The target was nitrogen regulatory protein P-II.

Target sequence: MQGYKLIAAIVPKGAAGRVMDAAREAGAEGGTILMARGTGVHEARRFFGITISSERELIVILTEQEKREAILDAVVRAGRLDEPARGIAFVLAVEEVTGIVHREEG

Starting antibody Fv, numbered sequentially along each chain: VH: EVKLEESGGGLVQPGGSMKLSCAASGFLLDLLYLDWVRQSPEKGLEWVAEIILTDDSSAIHYAESVKGRFTVSRDDSKSSVYLQMNSLRAEDTGIYYCSGDAYDYWGQGTLVTVSA VL: QVVLTQSPGIMSASPGEKVTITCSASSSVSYVYWFQQKPGTSPKLWIYSTSRLISGVPARFRGSGSGTSYSLTISRMEAEDAATYYCQQANNGLRTFGGGTKLEIK

All structures and outcomes described here were computed predictions, not laboratory measurements.

Heavy-chain Tyr33Gly removed a CDR-H1 ring that lay against target Gly79 and Arg80 and hydrogen-bonded to the Gly79 backbone. Predicted binding showed a large regression from the starting design, which remained the baseline. The variant could not be placed reliably on the target, probably because glycine supplied neither the packing surface nor the hydroxyl.

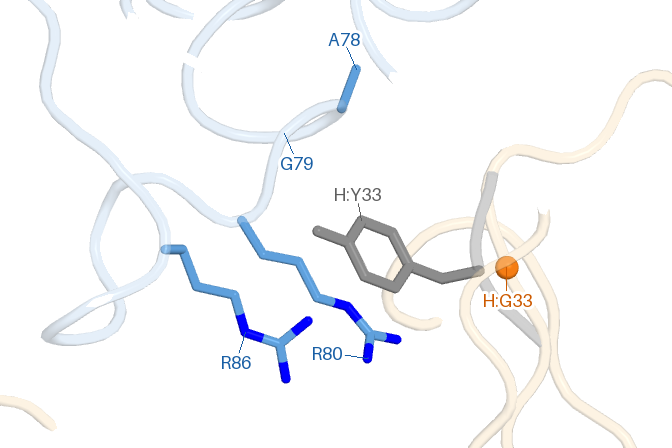
Heavy-chain Tyr33Gly is overlaid on the baseline pose near target Gly79 and Arg80, with the old side chain gray, the new one orange and target residues blue. In every panel, a dashed line is a polar contact in that particular model; the text goes by what most predictions agree on, which may be fewer bonds.

Light-chain Ser49Asn replaced a CDR-L2 serine that hydrogen-bonded to target Asp82. For this variant, modelled association was strongly disfavored relative to the baseline. No dependable binding geometry emerged. Asparagine can also donate hydrogen bonds, so its larger amide may simply have fitted poorly where a short hydroxyl had sat.

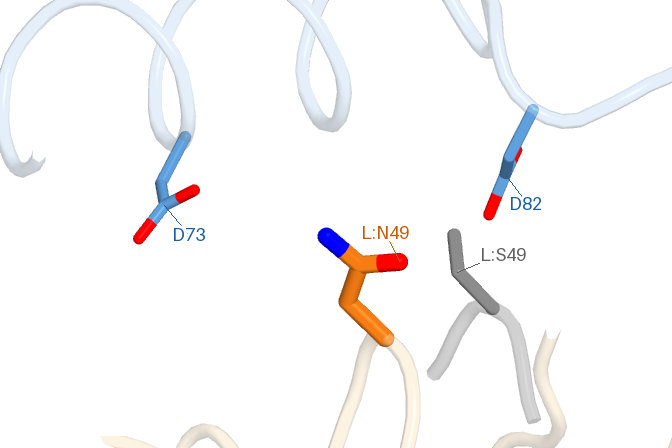
Light-chain Ser49Asn is shown with target Asp73 and Asp82.

Heavy-chain Leu53Gly was combined with light-chain Ser49Glu and Asn92Asp. Leu53 had made a backbone hydrogen bond to target Arg18, Ser49 had bonded to target Asp82, and Asn92 had grazed target Phe48 and Pro84. For predicted binding, the combination was very harmful. The complex was left uncertain. Repulsion between Glu49 and target Asp82 was a plausible cause, although the three effects were not separated.

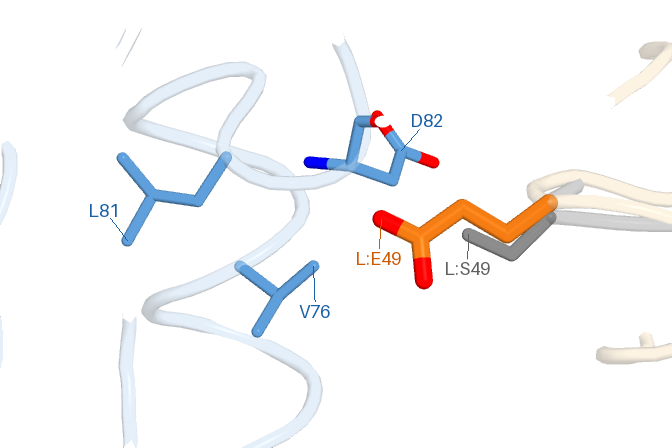
Light-chain Ser49Glu is overlaid on the baseline pose beside target Val76, Leu81 and Asp82.

Light-chain Tyr31Thr shortened a CDR-L1 side chain that rested against target Asp82 and Glu83. With this substitution, computed binding got better, and the variant became the baseline. Thr31 only brushed Asp82, but light-chain Tyr33 gained packing and a hydrogen bond with Glu83, and light-chain Ser49 added a backbone hydrogen bond to Asp82. Heavy-chain Ala102 lost its backbone bond to target Arg77. The smaller residue may have let its neighbors settle closer to the acidic loop.

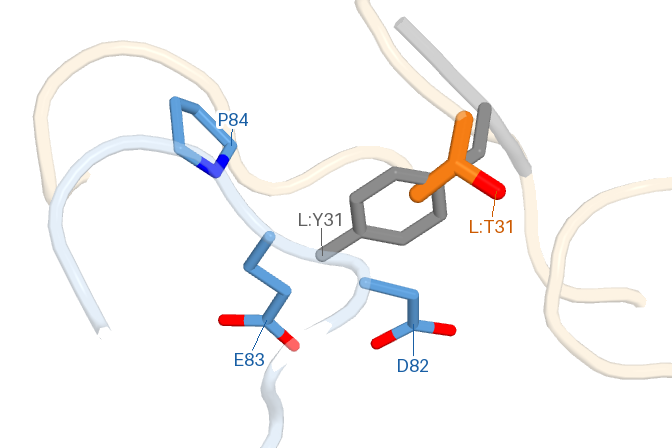
Light-chain Tyr31Thr is shown with target Asp82, Glu83 and Pro84.

Light-chain Ser30Leu enlarged a CDR-L1 residue in marginal contact with target Pro84. The predicted change in binding was negligible, and serine was retained. Leucine packed against target Glu83 and Pro84, and the heavy-chain Ala102 bond to target Arg77 returned, but heavy-chain Asp55 lost its salt bridge to target Arg18. These changes may have offset one another.

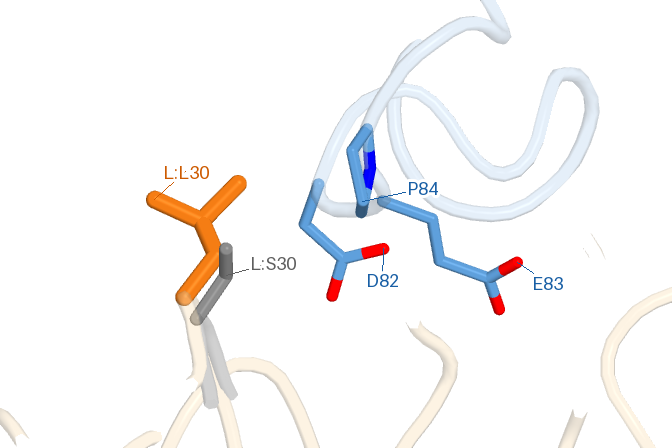
Light-chain Ser30Leu is shown beside target Asp82, Glu83 and Pro84.

Light-chain Arg95Pro removed a CDR-L3 arginine that formed a salt bridge with target Glu83 while lying near the like-charged target Arg80 and Arg86. The variant was predicted to engage the target far less strongly than the baseline did, and it had no well-defined pose. Losing the bridge, or constraining the loop with proline, probably outweighed any relief from repulsion.

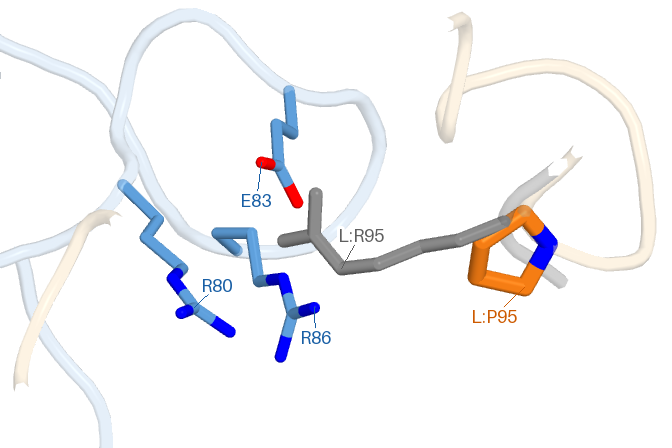
Light-chain Arg95Pro is overlaid on the baseline pose among target Arg80, Glu83 and Arg86.

Heavy-chain Thr54Leu altered a CDR-H2 residue that sat against target Gly14. Modelled binding was an improvement on the baseline, and the substitution was carried forward. Leucine covered both Gly14 and Ala15, while heavy-chain Asp55 gained packing and a backbone-to-backbone hydrogen bond with Gly14. Heavy-chain Arg74 also no longer lay close to target Arg18. The larger nonpolar side chain likely seated the loop better at the start of this target helix.

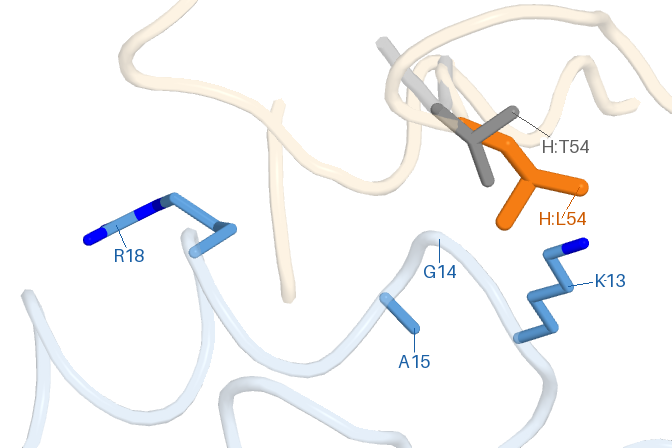
Heavy-chain Thr54Leu is shown with target Lys13, Gly14, Ala15 and Arg18.

Heavy-chain Ile52Asn, Ala102Glu and Asp104Gln were introduced together. Ile52 had lightly touched target Arg86. In CDR-H3, Ala102 had held target Arg77 through packing and a backbone hydrogen bond, and Asp104 had held it through a salt bridge. For this variant, predicted association was heavily disfavored relative to the baseline. Glu102 formed its own bridge to Arg77 and bonded to the target Ala78 backbone, but Gln104 scarcely reached Arg77 and Asn52 made no stable contact. Heavy-chain Tyr33 lost its hold on target Gly79, and heavy-chain Asp55 lost its backbone bond to target Gly14, suggesting that the new contacts came with a costly shift of the interface.

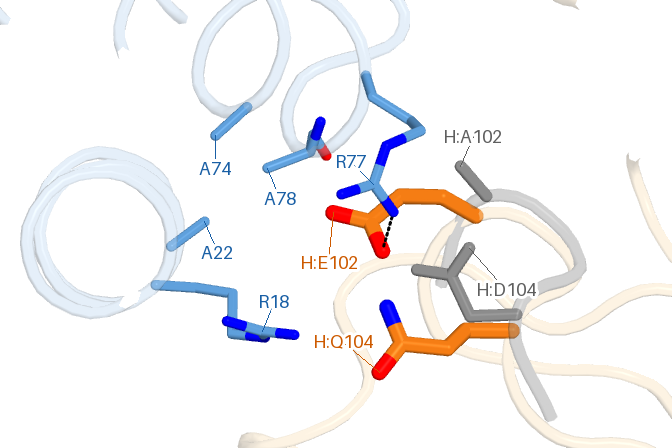
Heavy-chain Ala102Glu and Asp104Gln are shown near target Ala74, Arg77 and Ala78.

Heavy-chain Glu50Lys accompanied light-chain Tyr48Arg and Asn91Ala. Glu50 had formed salt bridges with target Arg80 and Arg86, the framework residue Tyr48 had leaned on target Arg77, and Asn91 had skimmed target Pro84. For computed binding, the set was severely harmful. No reliable complex was obtained. Placing two new positive charges near target arginines probably caused repulsion, but no single substitution could be blamed.

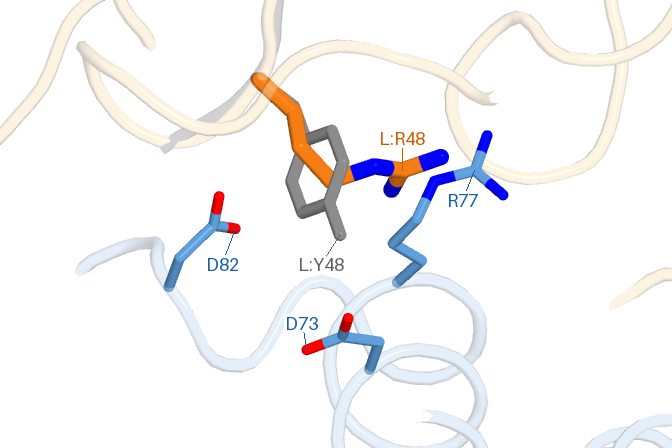
Light-chain Tyr48Arg is overlaid on the baseline pose near target Asp73, Arg77 and Asp82.

Heavy-chain Asp101Gly replaced a CDR-H3 residue that, in this baseline, made a salt bridge to target Arg18 and a backbone hydrogen bond to target Arg80. Here predicted binding stayed about where it was, and aspartate was kept. Gly101 had no persistent contact, heavy-chain Ala102 moved its packing from target Arg77 to Arg80, and heavy-chain Asp55 released target Gly14. The contacts did not explain why these losses were tolerated.

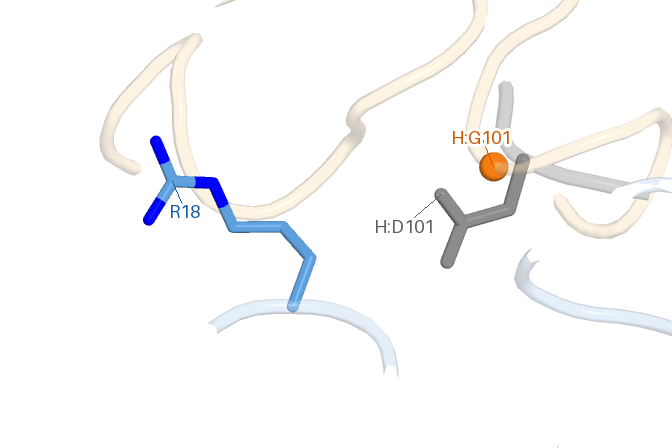
Heavy-chain Asp101Gly is shown with target Arg18.

Heavy-chain Asp101Glu and Ala102Trp were joined by light-chain Ile54Glu. Asp101 had contacted target Arg18 and Arg80, Ala102 had packed and bonded with target Arg77, and Ile54 had just reached that same arginine. The expected change in binding was a decrease. Glu101 bridged to Arg80 but approached target Glu83, Trp102 lay against target Ala22, Ala74 and Ala78, and Glu54 bridged to Arg77. Heavy-chain Asp30 also neared target Asp21, and heavy-chain Arg74 neared target Arg18. The like-charge pairs and displaced contacts may have outweighed the gains.

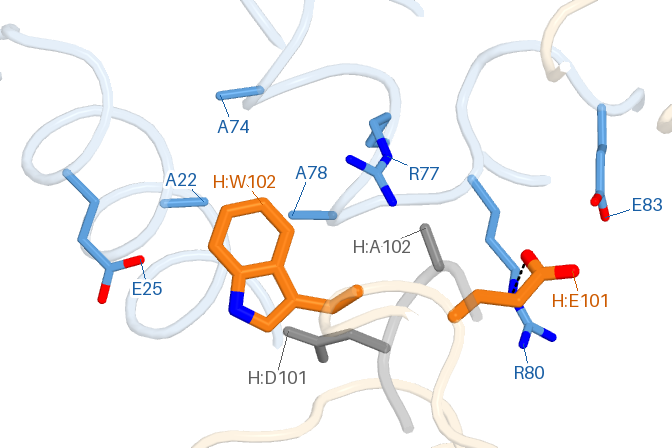
Heavy-chain Ala102Trp and Asp101Glu are shown with target Ala22, Ala74, Arg77, Ala78, Arg80 and Glu83.

Heavy-chain Tyr33Ala left a methyl group in place of the side chain that contacted target Gly79 and Arg80. As modelled, the variant engaged the target much less strongly than the baseline did. Its placement was uncertain, as with glycine, which pointed to loss of the ring and hydroxyl, more than backbone flexibility, as the shared cause.

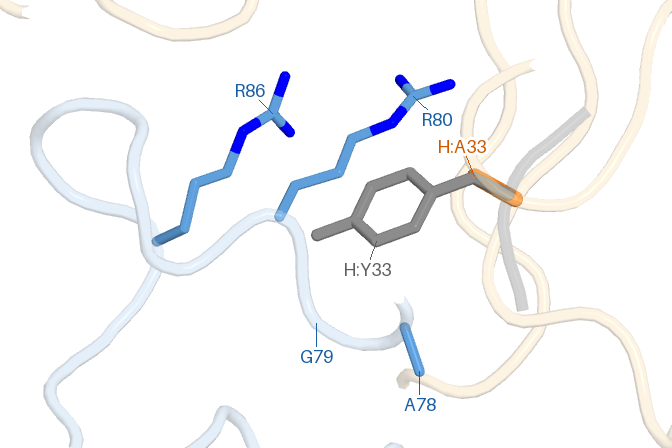
Heavy-chain Tyr33Ala is overlaid on the baseline pose near target Ala78, Gly79, Arg80 and Arg86.

Heavy-chain Leu54Arg put a charge where leucine had covered target Gly14 and Ala15. The prediction was a regression from the baseline. Arginine, like the original threonine, packed only against Gly14, suggesting that leucine's advantage involved nonpolar contact with Ala15.

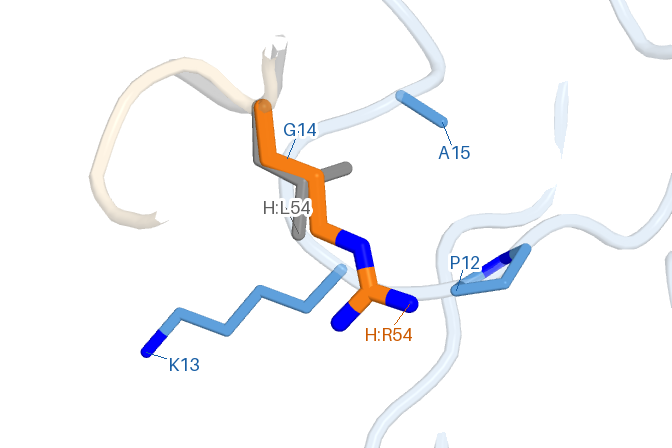
Heavy-chain Leu54Arg is shown with target Pro12, Lys13, Gly14 and Ala15.

Heavy-chain Tyr33Gly recurred on the updated baseline, where the tyrosine still contacted target Gly79 and Arg80. Computed association was again strongly disfavored, with no trustworthy pose. The substitutions accepted in the meantime apparently could not compensate for this side chain.

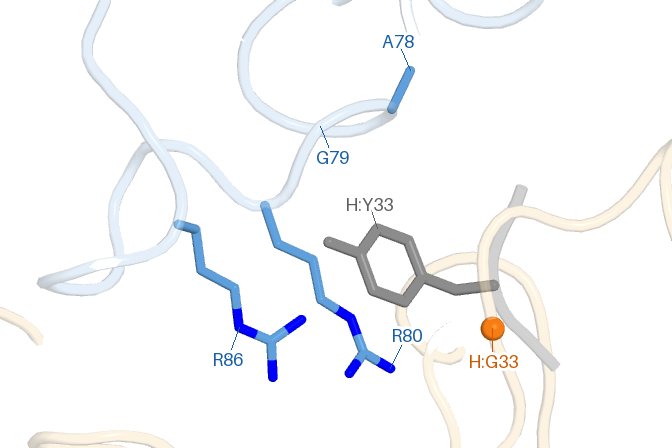
Heavy-chain Tyr33Gly is shown with target Ala78, Gly79, Arg80 and Arg86.

Heavy-chain Asp104Glu was combined with light-chain Ala90Ser and Gly93Phe, both in CDR-L3. Asp104 had formed a salt bridge with target Arg77, Ala90 had rested on target Glu83, and Gly93 had lacked a consistent contact. For predicted binding, the combination was beneficial, and it became the baseline. Glu104 preserved the bridge, Ser90 added a hydrogen bond to Glu83 while keeping the packing, and Phe93 lay against target Ala85 and Arg86. Extending contact along this loop while conserving charge probably helped, although no substitution was tested alone.

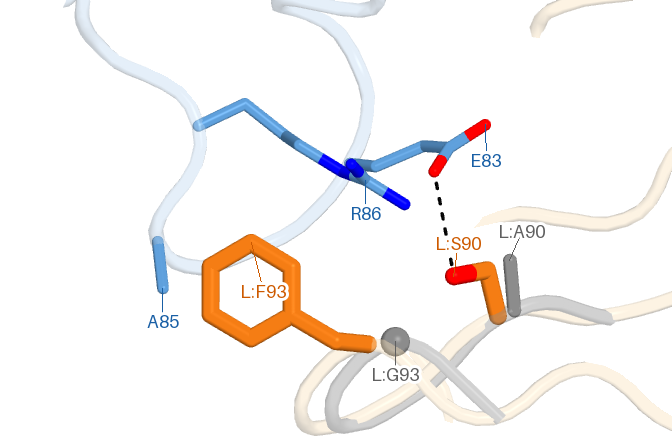
Light-chain Ala90Ser and Gly93Phe are shown with target Glu83, Ala85 and Arg86.

The best design overall carried heavy-chain Thr54Leu and Asp104Glu with light-chain Tyr31Thr, Ala90Ser and Gly93Phe. Its interface was modelled with confidence, and its predicted binding was far better than that of the starting design.

Final sequence: VH: EVKLEESGGGLVQPGGSMKLSCAASGFLLDLLYLDWVRQSPEKGLEWVAEIILLDDSSAIHYAESVKGRFTVSRDDSKSSVYLQMNSLRAEDTGIYYCSGDAYEYWGQGTLVTVSA VL: QVVLTQSPGIMSASPGEKVTITCSASSSVSTVYWFQQKPGTSPKLWIYSTSRLISGVPARFRGSGSGTSYSLTISRMEAEDAATYYCQQSNNFLRTFGGGTKLEIK

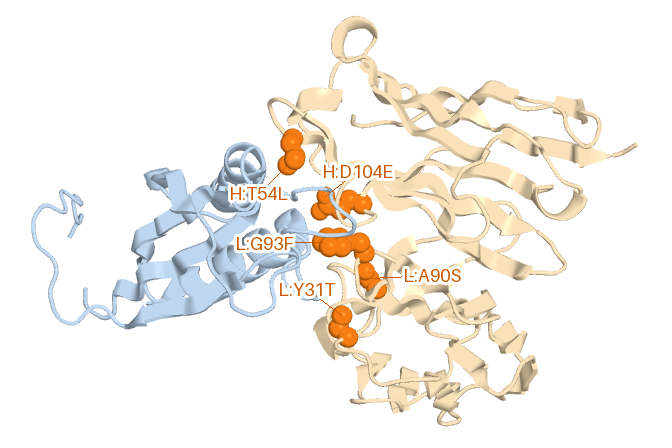
The final complex is shown with the target pale blue, the binder pale orange and the side chains that differ from the start as orange spheres.

Taken together, the predictions favored a binder that kept heavy-chain Tyr33 against target Gly79 and Arg80, a small hydroxyl at light-chain position 49 for target Asp82, and light-chain Arg95 for target Glu83. The preferred designs met target Arg18, Arg77, Arg80 and Arg86 with acidic residues at heavy-chain positions 35, 50, 55 and 104, although these were not varied individually. Nonpolar leucine at heavy-chain position 54 and compact threonine at light-chain position 31 each improved predicted binding, while light-chain Ser90 and Phe93 and heavy-chain Glu104 were supported only as a group. The predictions argued against truncating heavy-chain Tyr33, enlarging light-chain Ser49, or placing proline at light-chain position 95 or arginine at heavy-chain position 54. Less directly, they disfavored new like-charge pairs and added contacts that displaced existing ones.